Biochemist: Our target is a type IV restriction endonuclease Mrr domain-containing protein from Candidatus Woesearchaeota, possibly just one domain of it. Its site spans strands and loops, mixing arginines with hydrophobic side chains and a glutamate.

The target sequence is: MGHHTPRRACSKKPCATVGSARKATSTMGQRFERYCAQLYRDAGYRGVRHNVLYTIDKMKVQIDLVYRVRLHERFAECKYRTSDEVGLDEVAKFASQLSLLSVPGKRAEMLTNSTYTLRAAAYAQQQGILLYDLEDLTRMEASRASLLTRLTNRVPDVQRLIRRA

The starting minibinder, 64 residues long, is: MEELIEEILEAILDAVDDGNDDAAREAFREGKASGIDPAEIMRRAERVSLSNRPEFERILGPLA

Structure prediction before any mutation:
């Protein structure tokens, strides 16, 4: 068959499926990132991108979510948690990434489906980093809900939305 | 003058975010026609958006 068959993935014949990595489900962290990106797009923010890679002096820094408000980029980190809060170490790590990019904390925020420890919140405030928890995400969902949804007073189920992202 | 530069810049940023290369070029040309230094437009765009620097060079570099 030609030189190794023009296409490894035969069109209609029983051929090797794309490897198991293609069929692997997304991690909940990846789903949460996609969910947050779409939430921000639906809220009307411009230039929403996720998993943005920056190269600074041959160093690589990846930011989960970047978007634009008029003439300012904003930077967001998305933290999915199953059973615990977001702690100081996660905020400090994000602050260090922002420092490498020369981005002030006032241009940044974190998003979680959980909450933040008191120490995390205190440090974020010191750095100017905004913190959004599950209650904040629920409020954001409610504010963008369809007219029908708002008229029926249904409370958004953010956890379900994340699982389906 | 500052307001005009910012309007041009926002139009460029919007167009690039939308993937509309022609709209970005049009806004850039309008800035030049209005007397704005093309190099200033480029510097400001690159300062605003770290992530779009390659796109600014690709789309607008030939016009600068």
């Amino acid at each position: 068959m030609g030189h190794h068959t023009p296409r490894r993935a035969c069109s209609k014949k029983p051929c090797a499926t794309v490897g198991s990595a293609r069929k692997a489900t997304s991690t909940m962290g990846q789903r949460f990132e996609r969910y947050c990106a779409q939430l921000y797009r639906d809220a009307g923010y411009r230039g929403v991108r996720h998993n943005v890679l920056y190269t600074i002096d041959k160093m690589k820094v990846q930011i989960d979510l970047v978007y634009r408000v008029r003439l300012h980029e904003r930077f967001a980190e998305c933290k999915y948690r199953t059973s615990d809060e977001v702690g100081l170490d996660e905020v400090a790590k994000f602050a260090s990434q922002l420092s490498l990019l020369s981005v002030p904390g006032k241009r940044a925020e974190m998003l979680t489906n959980s909450t933040y420890t008191l120490r995390a919140a205190a440090y974020a405030q010191q750095q100017g980093i905004l913190l959004y928890d599950l209650e904040d995400l629920t409020r954001m969902e409610a504010s963008r809900a369809s007219l029908l949804t708002r008229l029926t007073n249904r409370v958004p189920d953010v956890q379900r939305l994340i699982r389906r992202a | 003058m500052e307001e005009l530069i910012e309007e041009i810049l926002e139009a460029i940023l919007d167009a690039v975010d939308d993937g509309n290369d022609d709209a970005a070029r049009e806004a850039f040309r309008e800035g030049k026609a209005s007397g704005i230094d093309p190099a200033e437009i480029m510097r400001r765009a690159e300062r605003v958006s770290l992530s779009n620097r390659p796109e600014f060079e690709r789309i607008l570099g030939p016009l600068a």

How do they meet?

Structural biologist: Every structure and outcome here is a computed prediction, with no experiment behind it. The binder's first helix lies against target Arg46, Arg68, Arg70 and Leu71, while binder residues 48 to 51 reach target Arg49, Tyr54, Leu71 and Glu73. Each candidate carries binder mutations and is compared with the parent sequence, the best design so far.

Biochemist: What happens with Leu9 to Ala and Ser51 to Glu?

Structural biologist: The candidate ranks far lower, with no reliable pose. In the parent sequence, Leu9 rests on target Leu71, and Ser51 hydrogen-bonds to target Arg49 and Glu73. Disturbing either spot could be responsible.

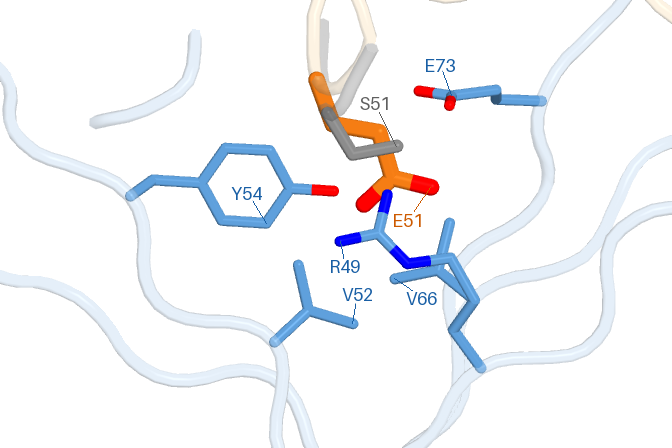
Ser51 to Glu is overlaid on the parent pose near target Arg49, Tyr54 and Glu73, with the old side chain gray, the new orange and target residues blue. The close-ups each come from a single predicted structure, whose polar contacts are dashed; only those that persist from model to model count as bonds in the text.

Biochemist: And Ser49 to Thr with Ser51 to Lys?

Structural biologist: Predicted affinity falls sharply, and the binder's placement becomes uncertain. Both serines hydrogen-bond to target Glu73, an arrangement that bulkier side chains may disrupt.

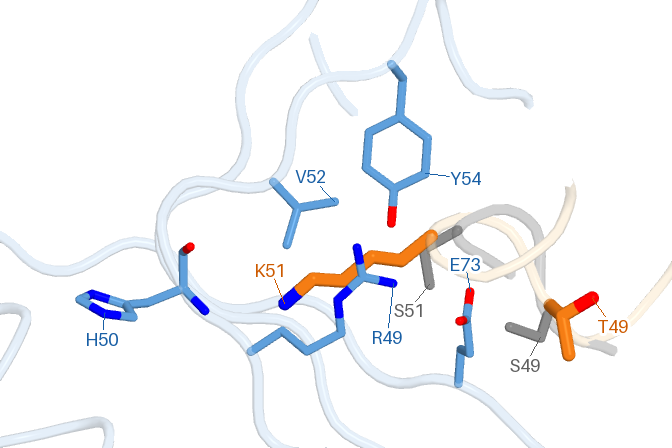
Ser49 to Thr and Ser51 to Lys are overlaid near target Arg49, Tyr54 and Glu73.

Biochemist: Leu9 to Tyr with Asp18 to Gln?

Structural biologist: It underperforms badly in silico and finds no convincing pose. Tyrosine adds bulk beside target Leu71, while glutamine lacks the charge for Asp18's salt bridge to target Arg46.

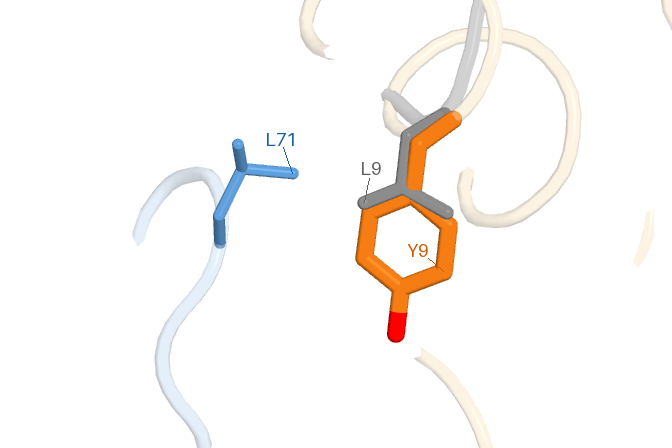
Leu9 to Tyr is overlaid beside target Leu71.

Biochemist: How about Glu6 to Lys and Asp14 to Phe?

Structural biologist: That ranks much lower, without a dependable pose. Glu6 lies against target Leu71, and Asp14 forms salt bridges with target Arg46 and Arg68. Making helix 1 less negative probably suits these arginines poorly.

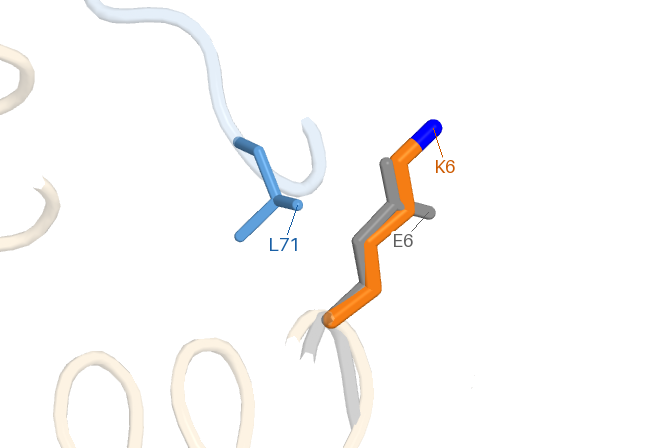
Glu6 to Lys is overlaid beside target Leu71.

Biochemist: What does Leu9 to Tyr do alone?

Structural biologist: Predicted affinity falls steeply. This mutation is enough to leave the pose unresolved, suggesting that a large, polar-tipped ring cannot replace leucine against target Leu71.

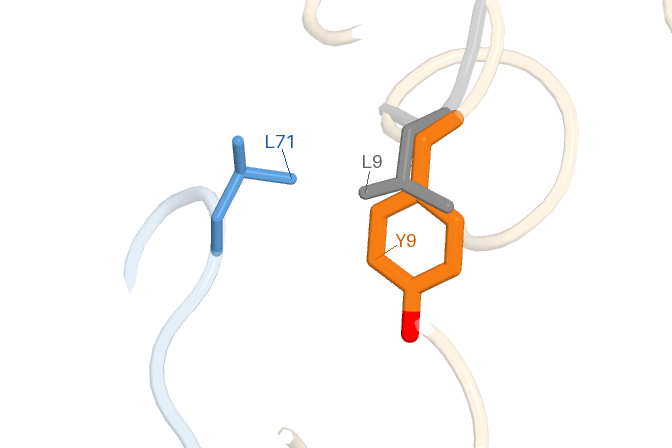
Leu9 to Tyr is placed on the parent pose by target Leu71.

Biochemist: And Glu6 to Ile?

Structural biologist: It ranks lower. Isoleucine still touches target Leu71, but binder Leu9, a helical turn away, no longer does. The branched side chain may nudge its neighbour out of contact.

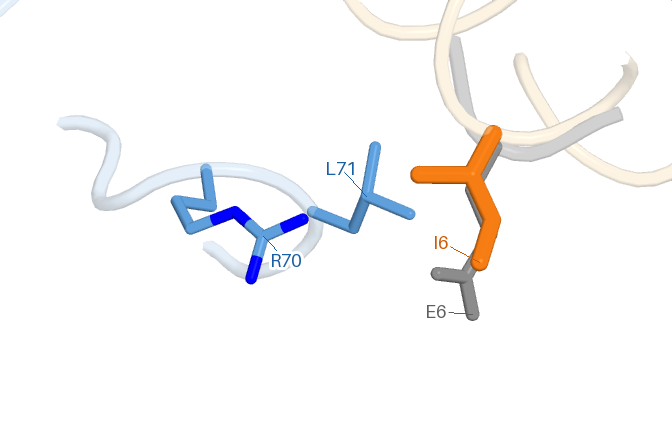
Glu6 to Ile appears with target Arg70 and Leu71.

Biochemist: Glu6 to Asn with Asp18 to Ala?

Structural biologist: This candidate underperforms in silico. Asn6 stays against target Leu71, but Ala18 gives up the salt bridge to target Arg46. Binder Leu9 also leaves Leu71, and binder Asp14 loses its packing and backbone hydrogen bond with Arg46, so helix 1 seems to loosen.

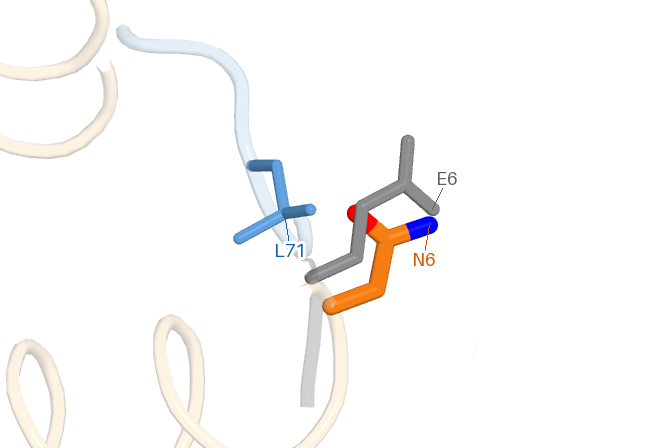
Glu6 to Asn appears beside target Leu71.

Biochemist: What about Ser49 to Lys and Ser51 to Asn?

Structural biologist: The pair ranks far lower, and no trustworthy pose emerges. Again both serines that bond to target Glu73 are replaced, and offering that glutamate a lysine does not compensate.

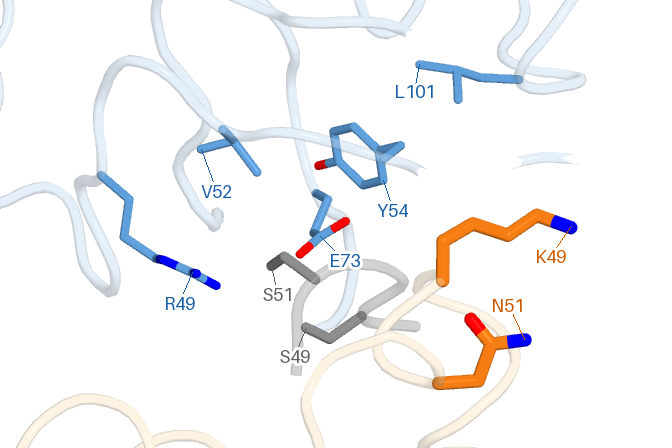
Ser49 to Lys and Ser51 to Asn are overlaid near target Arg49, Tyr54 and Glu73.

Biochemist: Asp14 to Asn with Ser51 to Asp?

Structural biologist: Predicted affinity rises, and this becomes the parent sequence. Asn14 trades salt bridges for hydrogen bonds to target Arg46 and Arg68, keeping the backbone bond to Arg46. In helix 4, Asp51 replaces serine's hydrogen bonds with a salt bridge to target Arg49 and sits against target Val52 and Tyr54. That bridge may outweigh repulsion from nearby target Glu73, though neither mutation can be credited alone.

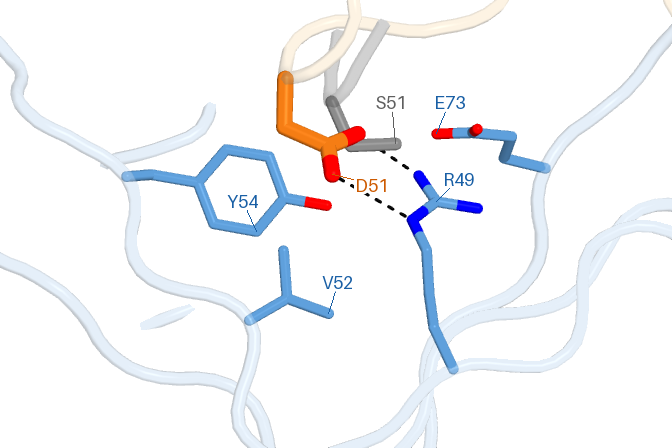
Ser51 to Asp appears among target Arg49, Val52, Tyr54 and Glu73.

Biochemist: And Glu10 to Lys with Asn52 to Tyr?

Structural biologist: It underperforms heavily in silico, with no secure pose. In the new parent sequence, Glu10 forms a salt bridge with target Arg70, which lysine would probably repel. Asn52 only grazes target Arg49, but tyrosine's bulk could matter too.

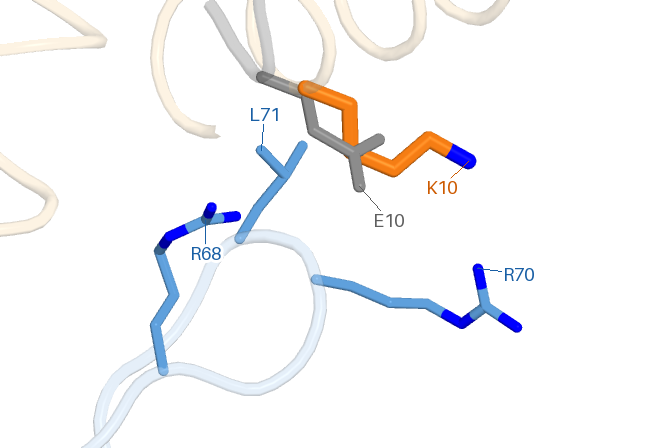
Glu10 to Lys appears with target Arg68, Arg70 and Leu71.

Biochemist: Val48 to Leu and Leu50 to Pro?

Structural biologist: Predicted affinity falls a long way, and the pose is uncertain. Val48 normally meets target Leu71, and Leu50 meets target Tyr54. Proline offers less hydrophobic surface and may distort the start of helix 4.

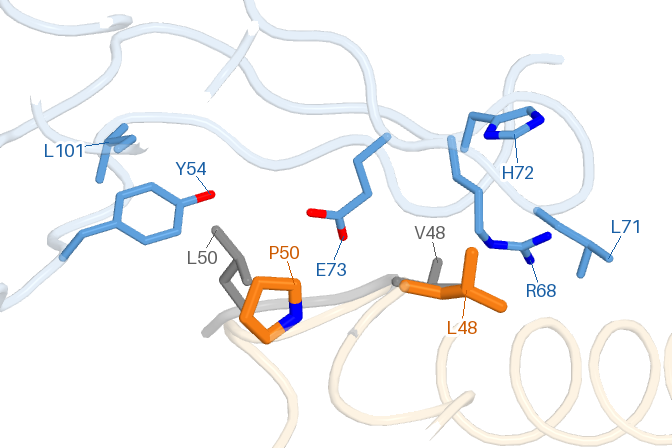
Val48 to Leu and Leu50 to Pro are overlaid near target Tyr54, Leu71 and Glu73.

Biochemist: How does Val48 to Tyr with Ser49 to Gln fare?

Structural biologist: It ranks lower. Tyr48 reaches target His72 as well as Leu71, but Gln49 merely brushes target Arg68 and Glu73, losing serine's hydrogen bond. The binder shifts, taking its Leu9 and Glu10 off target Leu71 and its Asp51 off target Val52. The added contact apparently cannot repay those losses.

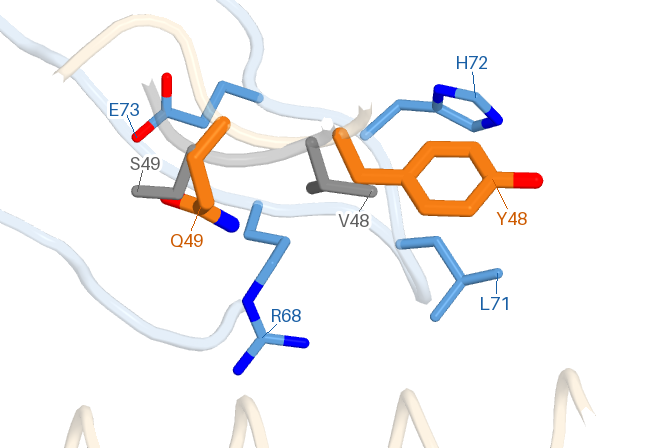
Val48 to Tyr and Ser49 to Gln appear near target Leu71, His72 and Glu73, with the old binder overlaid on the new pose.

Biochemist: Ala23 to Glu with Leu50 to Pro?

Structural biologist: This ranks far lower and cannot be placed reliably. Ala23, in helix 2, has no lasting target contact, so suspicion falls on proline replacing the leucine against target Tyr54, although that mutation is not isolated.

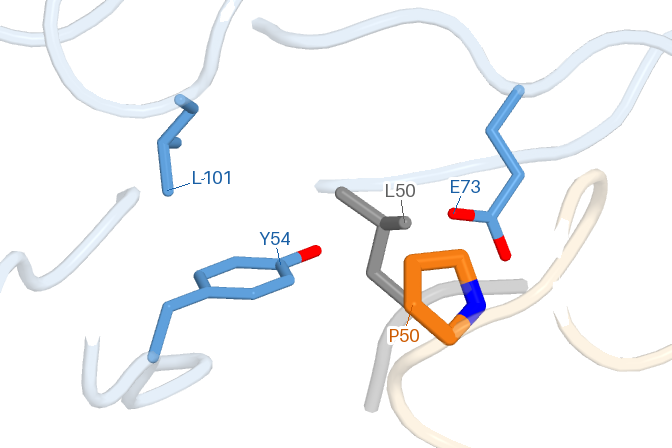
Leu50 to Pro is overlaid near target Tyr54, Glu73 and Leu101.

Biochemist: What about Leu9 to Tyr in the current parent sequence?

Structural biologist: It underperforms severely in silico, again without a credible pose. Asn14 and Asp51 evidently do not make tyrosine tolerable beside target Leu71.

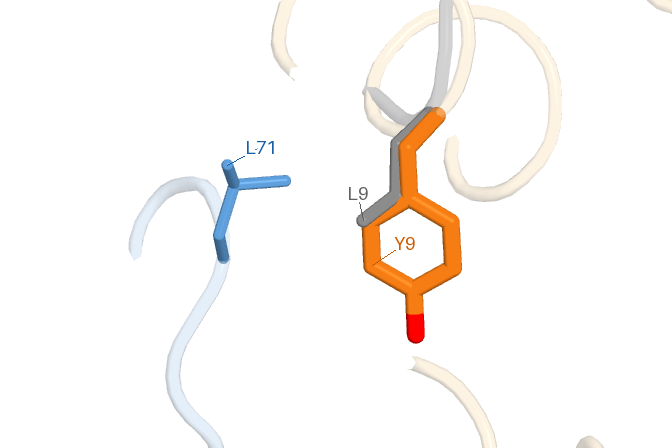
Leu9 to Tyr is superimposed next to target Leu71.

Biochemist: Glu10 to Thr with Asn14 to Tyr?

Structural biologist: Predicted affinity falls greatly, leaving no clear pose. Threonine cannot keep the salt bridge to target Arg70, and tyrosine is probably too large to reproduce asparagine's hydrogen bonds to target Arg46 and Arg68.

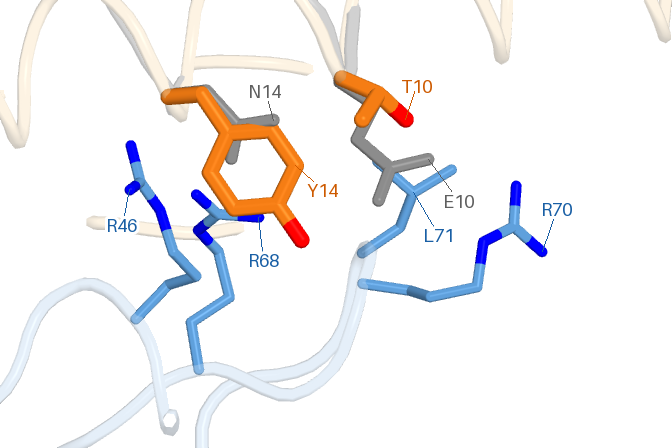
Glu10 to Thr and Asn14 to Tyr are overlaid near target Arg46, Arg68 and Arg70.

Biochemist: And Glu6 to Lys with Leu13 to Ile?

Structural biologist: The candidate ranks much lower, its placement doubtful. Leu13 leans on target Arg68, and isoleucine branches closer to the backbone, which may spoil that fit. Lys6 could also hurt by adding positive charge near an arginine-rich surface.

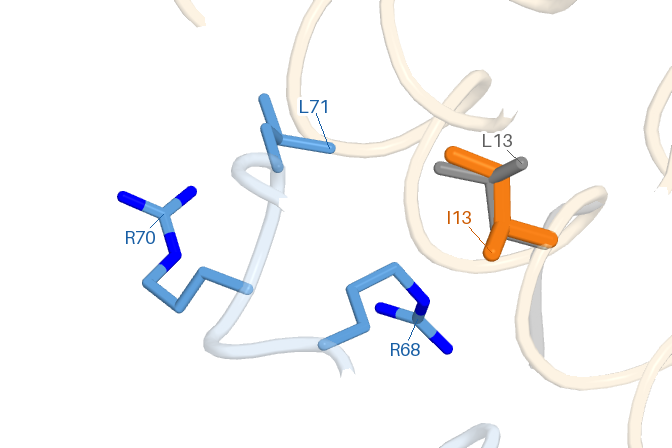
Leu13 to Ile is overlaid near target Arg68, Arg70 and Leu71.

Biochemist: What about Asn52 to Leu?

Structural biologist: It outperforms the parent sequence in silico and is carried forward. Where asparagine hardly reaches target Arg49, leucine settles against it from helix 4. Arginine has a hydrocarbon stem below its charged tip, which plausibly suits a nonpolar partner.

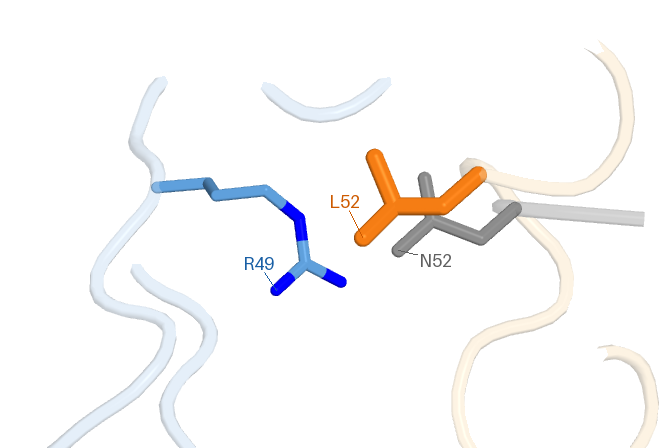
Asn52 to Leu appears beside target Arg49.

Biochemist: Glu10 to Asn with Asp51 to Ala?

Structural biologist: Predicted affinity falls sharply. Asn10 hydrogen-bonds to target Arg68 but abandons target Arg70 and Leu71, while Ala51 touches only target Tyr54. The salt bridges to target Arg70 and Arg49 are gone, as is binder Asp17's to target Arg46, and binder Leu9 leaves Leu71. Lost charge pairing is a likely cause.

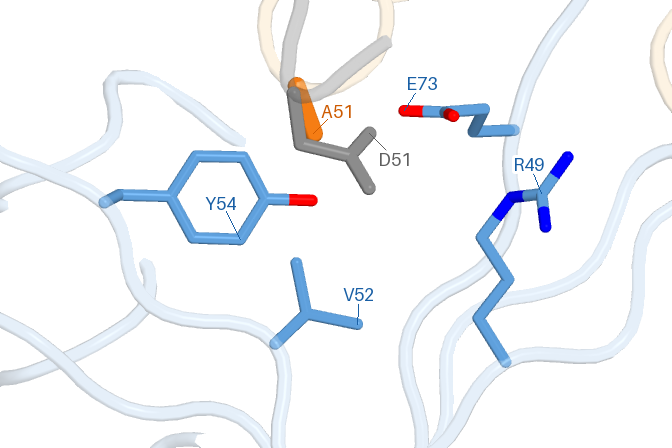
Asp51 to Ala appears among target Arg49, Val52, Tyr54 and Glu73.

Biochemist: And Ser34 to Asn with Glu46 to Ser?

Structural biologist: That ranks higher, and both mutations are kept. These binder positions, in helices 2 and 3, make no persistent target contact before or after, so the contacts do not explain the gain.

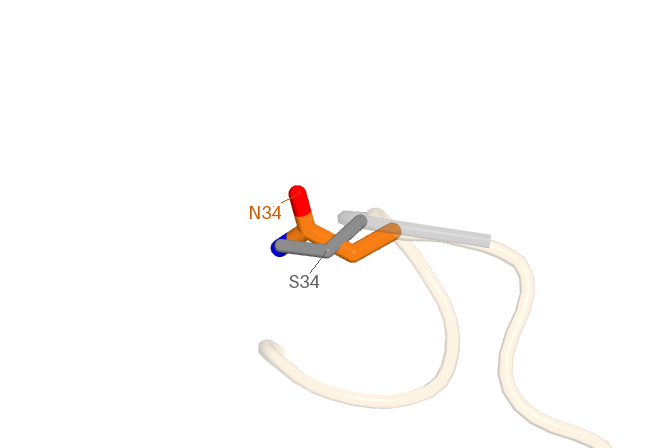
Ser34 to Asn appears with no target residue close enough to draw.

Biochemist: Which design is best overall?

Structural biologist: That candidate, which ranks far higher than the start. It combines Asp14 to Asn, Ser34 to Asn, Glu46 to Ser, Ser51 to Asp and Asn52 to Leu, and its interface is predicted with confidence.

Its sequence is: MEELIEEILEAILNAVDDGNDDAAREAFREGKANGIDPAEIMRRASRVSLDLRPEFERILGPLA

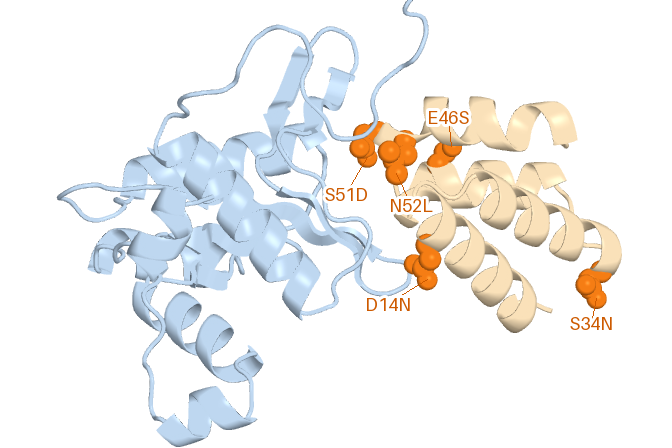
The final complex shows the target in pale blue, the binder in pale orange and the mutated side chains as orange spheres.

Biochemist: So what does this target want from a binder?

Structural biologist: The predictions favor acidic or hydrogen-bonding partners for its arginines: binder Glu10 for target Arg70, Asn14 for Arg46 and Arg68, Asp17 and Asp18 for Arg46, and Asp51 for Arg49. They also favor moderately sized aliphatic side chains: binder Leu9 and Val48 against target Leu71, Leu13 against Arg68, Leu50 against Tyr54, and Leu52 against Arg49. Binder Glu6 is best left beside target Leu71, and the small loop residue Ser49 bonded to target Glu73.

They argue most directly against tyrosine at binder position 9 and, less strongly, isoleucine at 6. Lysine at 6, 10, 49 or 51, aromatic rings at 14 and proline at 50 also look worth avoiding, though that evidence comes only from paired mutations.